# Editing a nanobody against L-rhamnose mutarotase

The target is a bacterial L-rhamnose mutarotase, an enzyme that interconverts the two anomers of rhamnose. The site is largely helical, with contributions from nearby loops and a strand.

Target sequence: MERVCFTLHVKLDRLDEYVEDHKNVWSEVLEALTRSGWHNYSLFLNRKDGCLITYCEVDDFQKAMDAIAQEEASLRWQAKMVDYFVPVAGKKPADAFERFVEVFHLQ

Starting nanobody: EVQLVESGGRLVRTGGSLRLSCAASGSISSKYFEGWFRQAPGKEREVVALIGVSGHASWHADFVKGRFTISRDNAKNTVYLQMNSLKPEDTAVYYCAALTGGPSPDYWGQGTQVTVSS

Co-folded model of the target and the binder:
């Protein structure tokens, strides 16, 4: 079991819409995530700067990613979500999905 | 590291066809989604089509449905966008992108210009 944590940034002018969409995540997306091995998936939003902390638990991250990539509902959800996020500043988009290193855990 | 390189953009007439290619190179192999995005002058970038890296599932935006088709050649590690029945409104820079770990693309190509003339 792996604990996964990373951050994204939601566009400031889209915060309310982003939060609203997450009140009614499509049931087929929730089922696809569960089937693909995603557990305890939480999103924490700082409304002041749009920082979105993503936390989830998986048995194997690459296997969970491979499995969700086969779910059509996940593709439709991704298409809806992709425009909410701020691209990294500079001449090209961010290339680093940086999973944070866990430095402490209390069971 | 993964690098994405688009090719195939050019000037075409209304009603014409183009095929865009996106070749991935580098040491990192599997991505879970890849896609095409476009940005017209003065507009925000928008998603055009997405595909799972296995090729099982694909999605197309309503404004291109029936005209554009995303596909993948796994042996060449290349994603394609077949663009038919082109309209002037399709004029944009087209970007290839990959999603490897989250809901936002984390790799982008430099873009290829498609211009559709009246």

Every structure here is predicted, and every outcome reflects a computed assessment of the interface, with nothing measured. Numbering is sequential along each chain, without an antibody scheme.

At the start, the binder's CDR1 and CDR2 lie along the target's stretch from M65 to A79, while CDR3 reaches target F6, L8 and F85. Framework residues F37 and V47 cover target V82, and framework E44 forms a salt bridge with target K11. Each mutant is made from the best design so far and compared with it.

## Y32T + G101Q + S104K

In CDR1, Y32 rests on target M65 and A69. In CDR3, G101 grazes target F6, F61, M65 and F97, and S104 lies against target F85. With these edits the modelled interface deteriorates sharply. The mutant cannot be placed reliably on the target, so there are no new contacts to interpret and no single edit to blame.

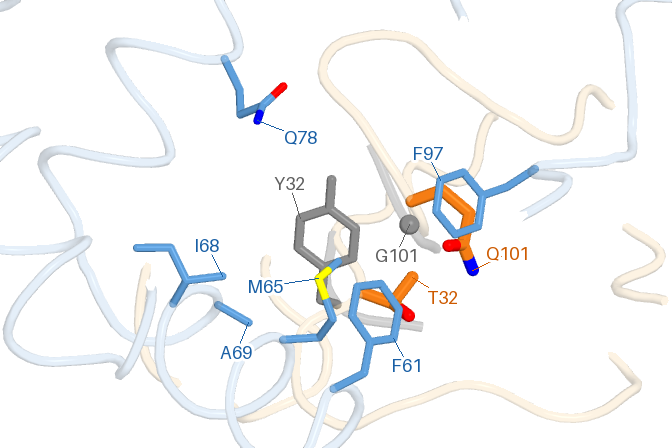
Y32T and G101Q overlaid on the earlier pose near target M65, A69 and F97, with old side chains gray, new ones orange and target residues blue. These views use one predicted model apiece and draw its polar contacts as dashes; the discussion ignores those that don't recur across predictions.

## F33L + A57K

F33 in CDR1 sits among target A69, S74, L75 and Q78, and A57 in CDR2 meets target E72. The modelled interface deteriorates. L33 keeps only target L75 and Q78, and K57 settles against L75 without pairing with E72. The pose shifts, and binder P103 and S104 lose target F85. Either the smaller leucine or the longer lysine could be unseating the binder.

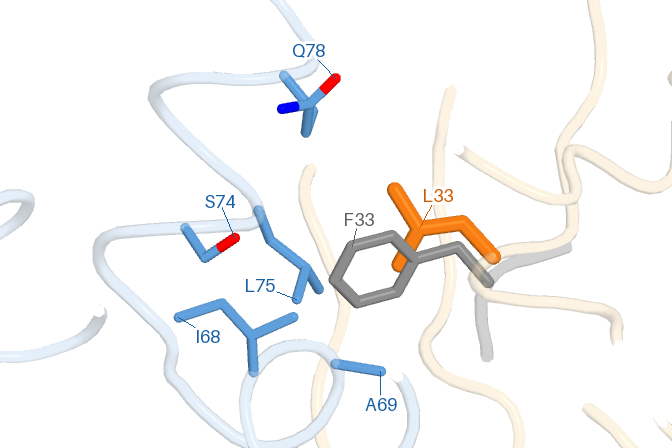
F33L beside target A69, S74, L75 and Q78.

## S30K + Y32N + G101K

Binder S30 brushes target Q62, Y32 covers target M65 and A69, and G101 lies lightly against the hydrophobic group around target F97. This combination makes the modelled interface deteriorate. K101 contacts target F97 and hydrogen-bonds to its backbone, but N32 loses target A69, binder F33 loses target S74, and K30 stays peripheral. The new bond may not repay the thinner CDR1 packing.

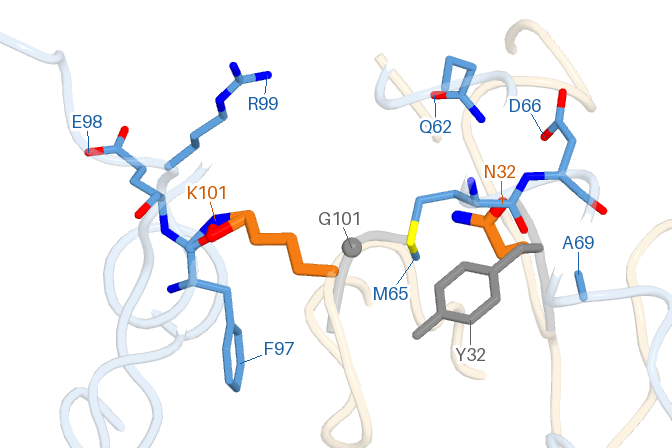
G101K and Y32N with target M65, A69 and F97.

## S30G

This edit removes the CDR1 serine side chain that only brushes target Q62. The modelled interface is essentially unchanged, and the starting design stays the best so far. Glycine keeps the same glancing contact, suggesting that the serine contributes little.

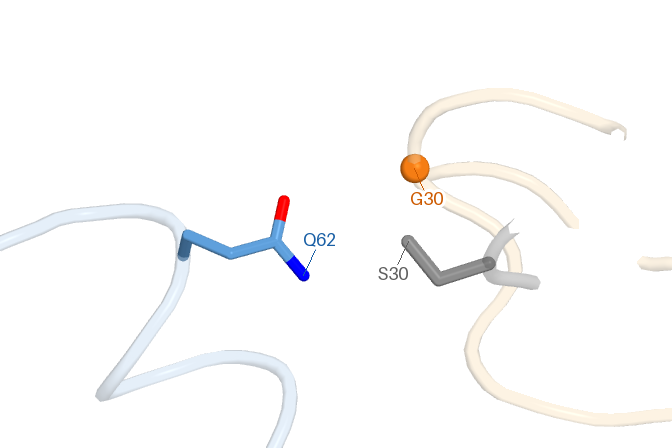
S30G near target Q62, with the old binder overlaid on the new pose.

## G102F + P103G

Within CDR3, G102 makes only faint contact with target F6, Q78 and F97, while P103 presses on target F6, L8 and F85. The modelled interface improves, and both edits are carried forward.

F102 reaches target W38 and M65, and the G103 backbone hydrogen-bonds to target Q78. Binder Y32 gains a hydrogen bond to target Q62 and A57 meets target Q70, although F33 loses some packing and the E44 salt bridge goes. The ring probably fills hydrophobic space that glycine left empty, with the flexible neighbor perhaps helping it in, but the two effects cannot be separated.

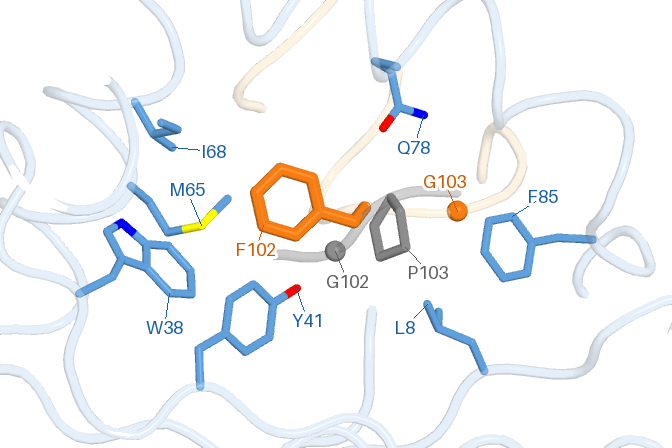
G102F and P103G among target W38, M65, Q78 and F85.

## I51T + A57D

In CDR2, I51 skims target L75, and A57 now lies against target Q70. Here the modelled interface deteriorates. T51 remains marginal, D57 sits against target E72, and the pose shifts so that binder Y32 loses target Q62 and M65. Repulsion between the two carboxylates is plausible, though replacing I51 might also disturb the nanobody's own packing.

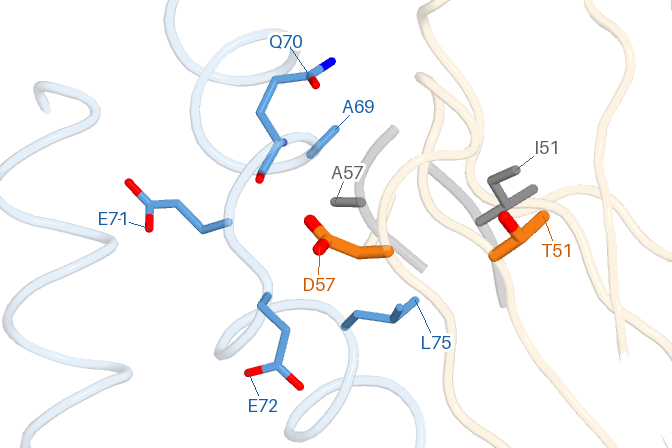
A57D and I51T near target Q70, E72 and L75.

## S104E + D106Q

Binder S104 loosely borders target V82, F85, V86 and P87, and D106 rests on target A96. The result is a deterioration of the modelled interface. Q106 keeps the A96 contact, while E104 only grazes target F85, V86 and V88. Those nonpolar side chains offer a carboxylate no partner, which may account for the loss.

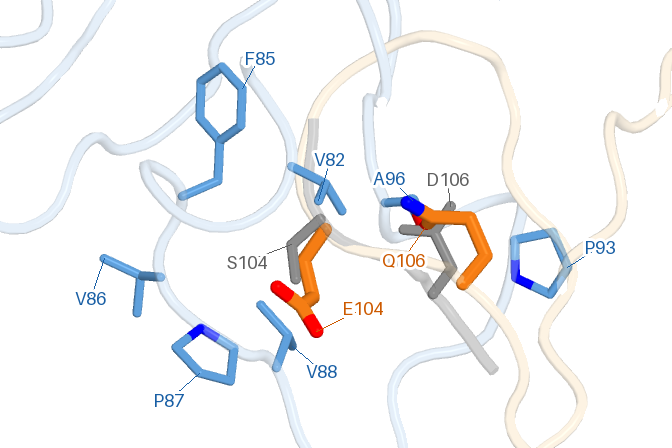
S104E and D106Q beside target F85, V86, V88 and A96.

## S58D + G103L + S104N

Binder S58 lies at the edge of target E72 and L75, G103 bonds through its backbone to target Q78, and S104 sits loosely by target F85. The modelled interface deteriorates with this set. Yet L103 keeps the hydrogen bond and adds target L8, M81 and F85, and N104 also meets L8 and F85. These gains do not explain the result; an acid near target E72 or lost glycine flexibility might.

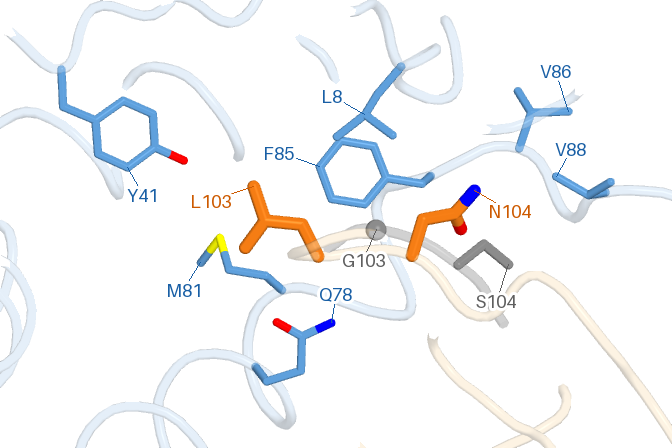
G103L and S104N with target L8, Q78, M81 and F85.

## K31V + Y32H + T100N

Binder K31 has no stable partner, Y32 hydrogen-bonds to target Q62 and leans on target M65, and T100 just reaches target A96 and F97. The modelled interface improves, making this mutant the best design so far.

H32 hydrogen-bonds to both Q62 and D66 of the target while staying on M65. N100 settles against target F97, V31 remains free, and binder F102 loses target M65. Histidine seems well suited to this partly polar helix surface, offering a flat ring with two bonding nitrogens, though the gain belongs to the edits together.

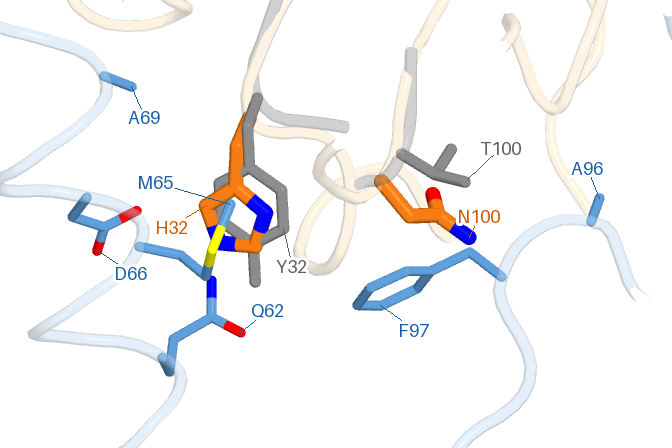
Y32H and T100N with target Q62, M65, D66 and F97.

## F33Y

A hydroxyl is added to binder F33, whose ring lies on target A69 and L75. The modelled interface deteriorates. Y33 keeps both contacts and even hydrogen-bonds to target S74, so the contacts give no clear cause. Possibly the bond does not repay the cost of stripping water from the hydroxyl.

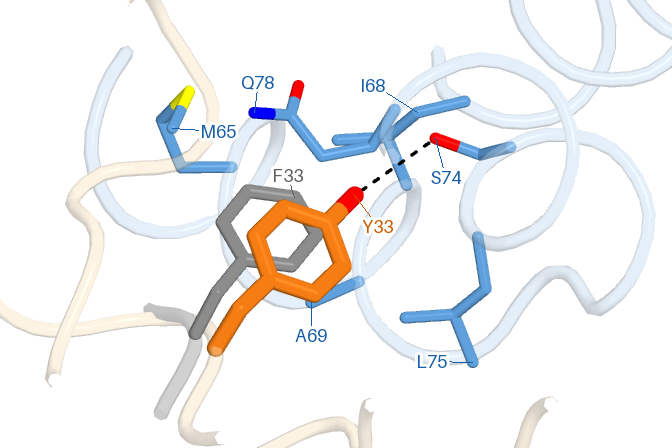
F33Y beside target A69, S74 and L75.

## F33N + S104F

Binder F33 covers target A69 and L75, and S104 now hydrogen-bonds to the backbone of target V86. Replacing both causes the modelled interface to deteriorate. N33 bonds to target Q78 but leaves L75, while F104 trades the backbone bond for contact with target L8, F85 and V88. The added packing may not make up for what the original residues provided.

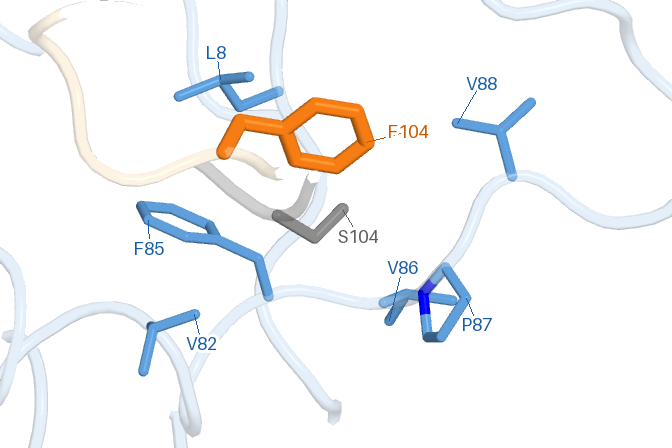
S104F among target L8, F85, V86 and V88.

## A57F + P105F

Binder A57 touches target Q70, and P105 sits on target V82. With phenylalanine at both positions, the modelled interface deteriorates. F57 spreads over target Q70 and E72, F105 stays on V82, and binder S104 loses its bond to target V86. One ring lands on polar residues and the other finds no new partner, so the bulk probably buys little.

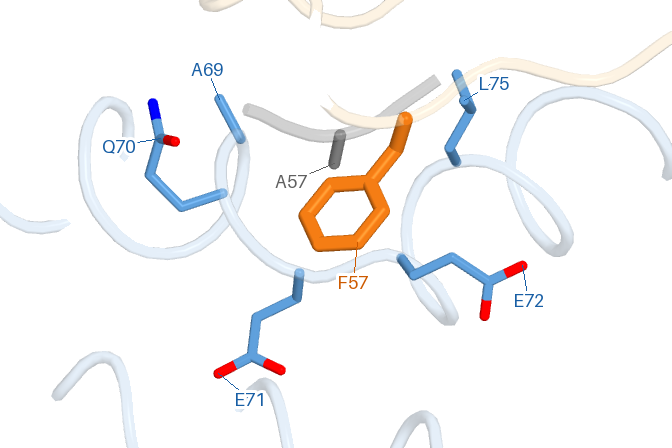
A57F next to target Q70 and E72.

## S58H + D106F

Both binder residues make only light contact, S58 with target E72 and L75, and D106 with target V88, A96 and F97. The modelled interface deteriorates markedly. H58 stays peripheral and F106 rests on target A96. Elsewhere, binder H32 loses its packing against target D66, F102 moves from target I68 toward F6 and Y41, and S104 loses its bond to target V86. The damage may therefore be indirect.

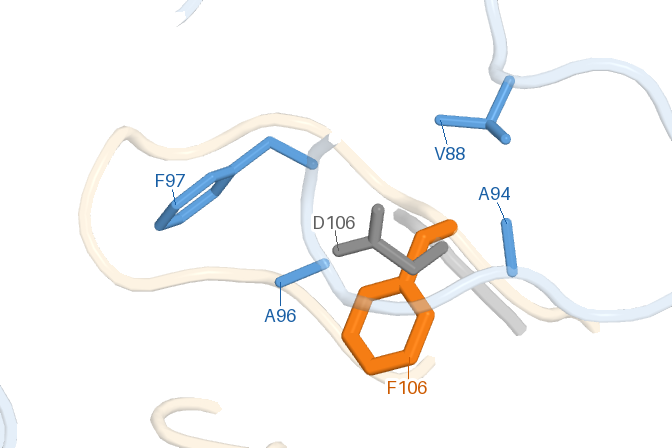
D106F near target V88, A96 and F97.

## G52T

G52 in CDR2 lies just within reach of target A69 and L75. The modelled interface holds about level, and the edit is not kept. T52 is no more engaged than glycine, and changes elsewhere appear to cancel: binder F33 gains target Q78, for example, while H32 loses its bond to target Q62.

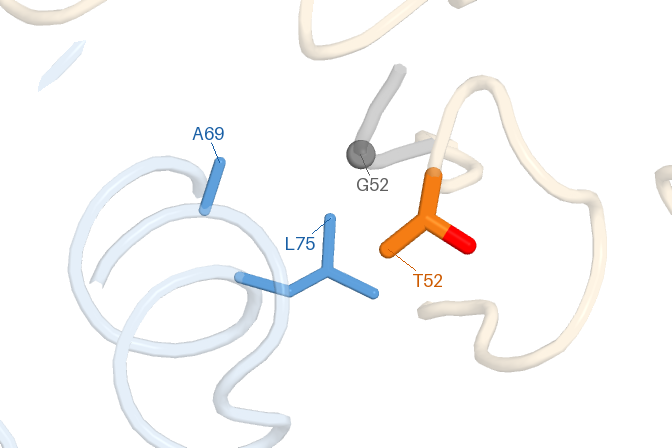
G52T beside target A69 and L75.

## L50Y + S58G + G103H

Binder L50 lies across target Q78 and A79, S58 skims target E72 and L75, and G103 sits lightly among target L8, Q78, V82 and F85. A large deterioration of the modelled interface follows. Y50 keeps the same partners, G58 stays marginal, H103 meets target L8, and binder S104 loses its bond to target V86. As with leucine earlier, a side chain at 103 may constrain the loop, though the CDR2 edits could contribute.

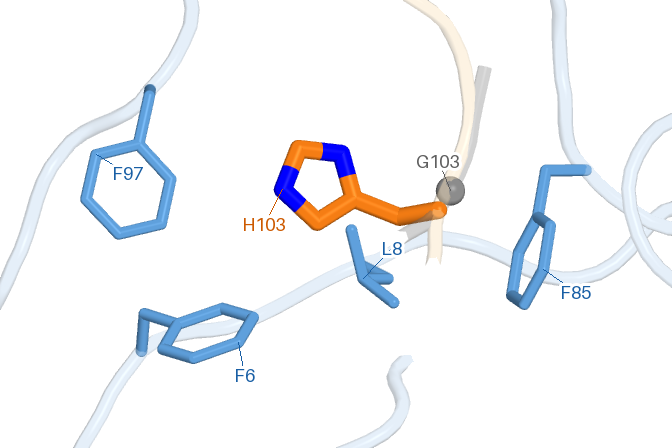
G103H with target F6, L8, F85 and F97.

## L99N

L99 in CDR3 has only a glancing contact with target Q78. The modelled interface deteriorates on this one edit. N99 has no lasting target contact, and binder S104 picks up target P87. So little direct contact is lost that leucine may matter mainly as a support for the loop.

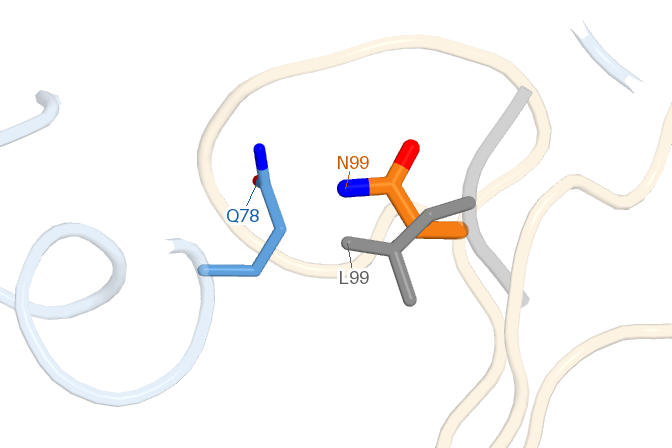
L99N near target Q78.

## S30G + F102N

Binder S30 now has no regular partner, whereas F102 is lodged against target W38 and I68. The modelled interface deteriorates severely. N102 touches target F6 instead, G30 brushes target Q62, and binder S104 loses its bond to target V86. Since S30G alone was neutral in the starting design, the likely cause is removing the aromatic ring from its hydrophobic surroundings.

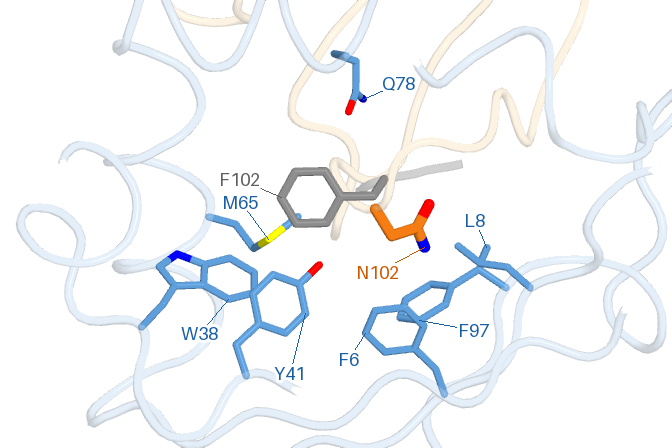
F102N among target F6, W38, Y41 and M65.

## P105V

P105 in CDR3 rests on target V82. With valine there the modelled interface improves, and the edit is kept. V105 itself only grazes V82, but binder F33 gains target I68 and Q78, and framework V47 gains target A79. Binder F102 gives up target I68, and S104 its bond to target V86. Releasing proline's backbone constraint may let the binder sit more closely against the helices.

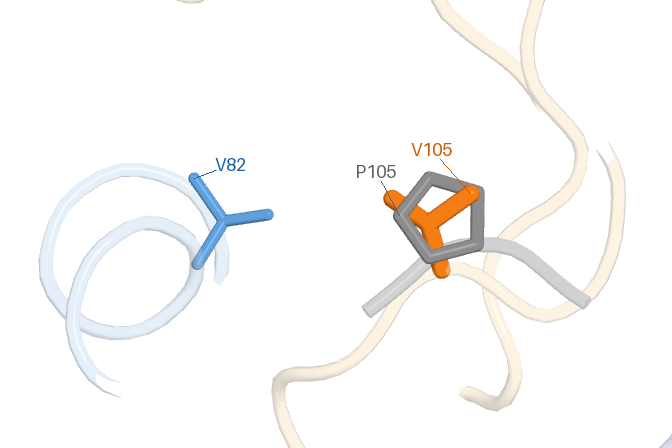
P105V beside target V82.

## The design with K31V + Y32H + T100N + G102F + P103G + P105V

This last mutant is the best overall, with a confidently predicted interface that is greatly improved over the start.

Final sequence: EVQLVESGGRLVRTGGSLRLSCAASGSISSVHFEGWFRQAPGKEREVVALIGVSGHASWHADFVKGRFTISRDNAKNTVYLQMNSLKPEDTAVYYCAALNGFGSVDYWGQGTQVTVSS

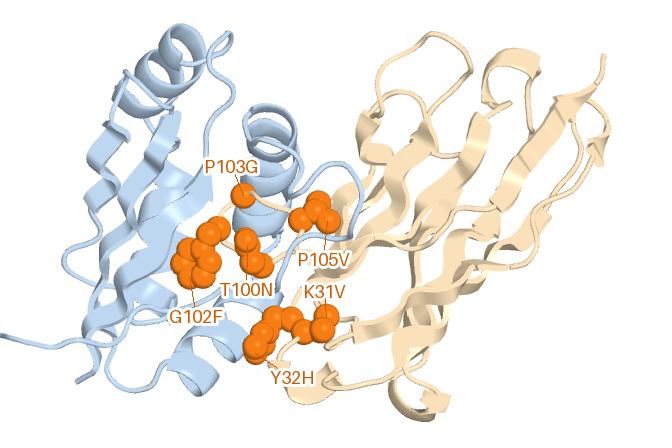
The final complex, with the target pale blue, the binder pale orange and side chains that differ from the start as orange spheres.

## What this target wants from a binder

The predictions favor an aromatic anchor at binder position 102, where phenylalanine ends up among target F6, Y41, F61, M65 and F97. Around it they favor glycine at 103, serine at 104, valine over proline at 105, and leucine over asparagine at 99. Binder N100 and D106 lie against target F97, with D106 bonding to its backbone, and the G101 backbone bonds to target Q78.

Along the helices, the favored arrangement is a hydrogen-bonding ring at binder 32, facing target Q62 and D66, and a plain phenylalanine at 33, against target I68, A69, L75 and Q78. The binder's hydrophobic F37, V47, L50 and W59 cover the target surface from L75 to V82, and a small alanine suits 57.

The predictions argue against polar replacements at binder 33 or 102, charge or bulk at 57, and larger residues at 103 or 104, although most of that evidence comes from combined edits. Extra contacts alone are a poor guide, since several mutants gain a hydrogen bond or new packing while the modelled interface deteriorates.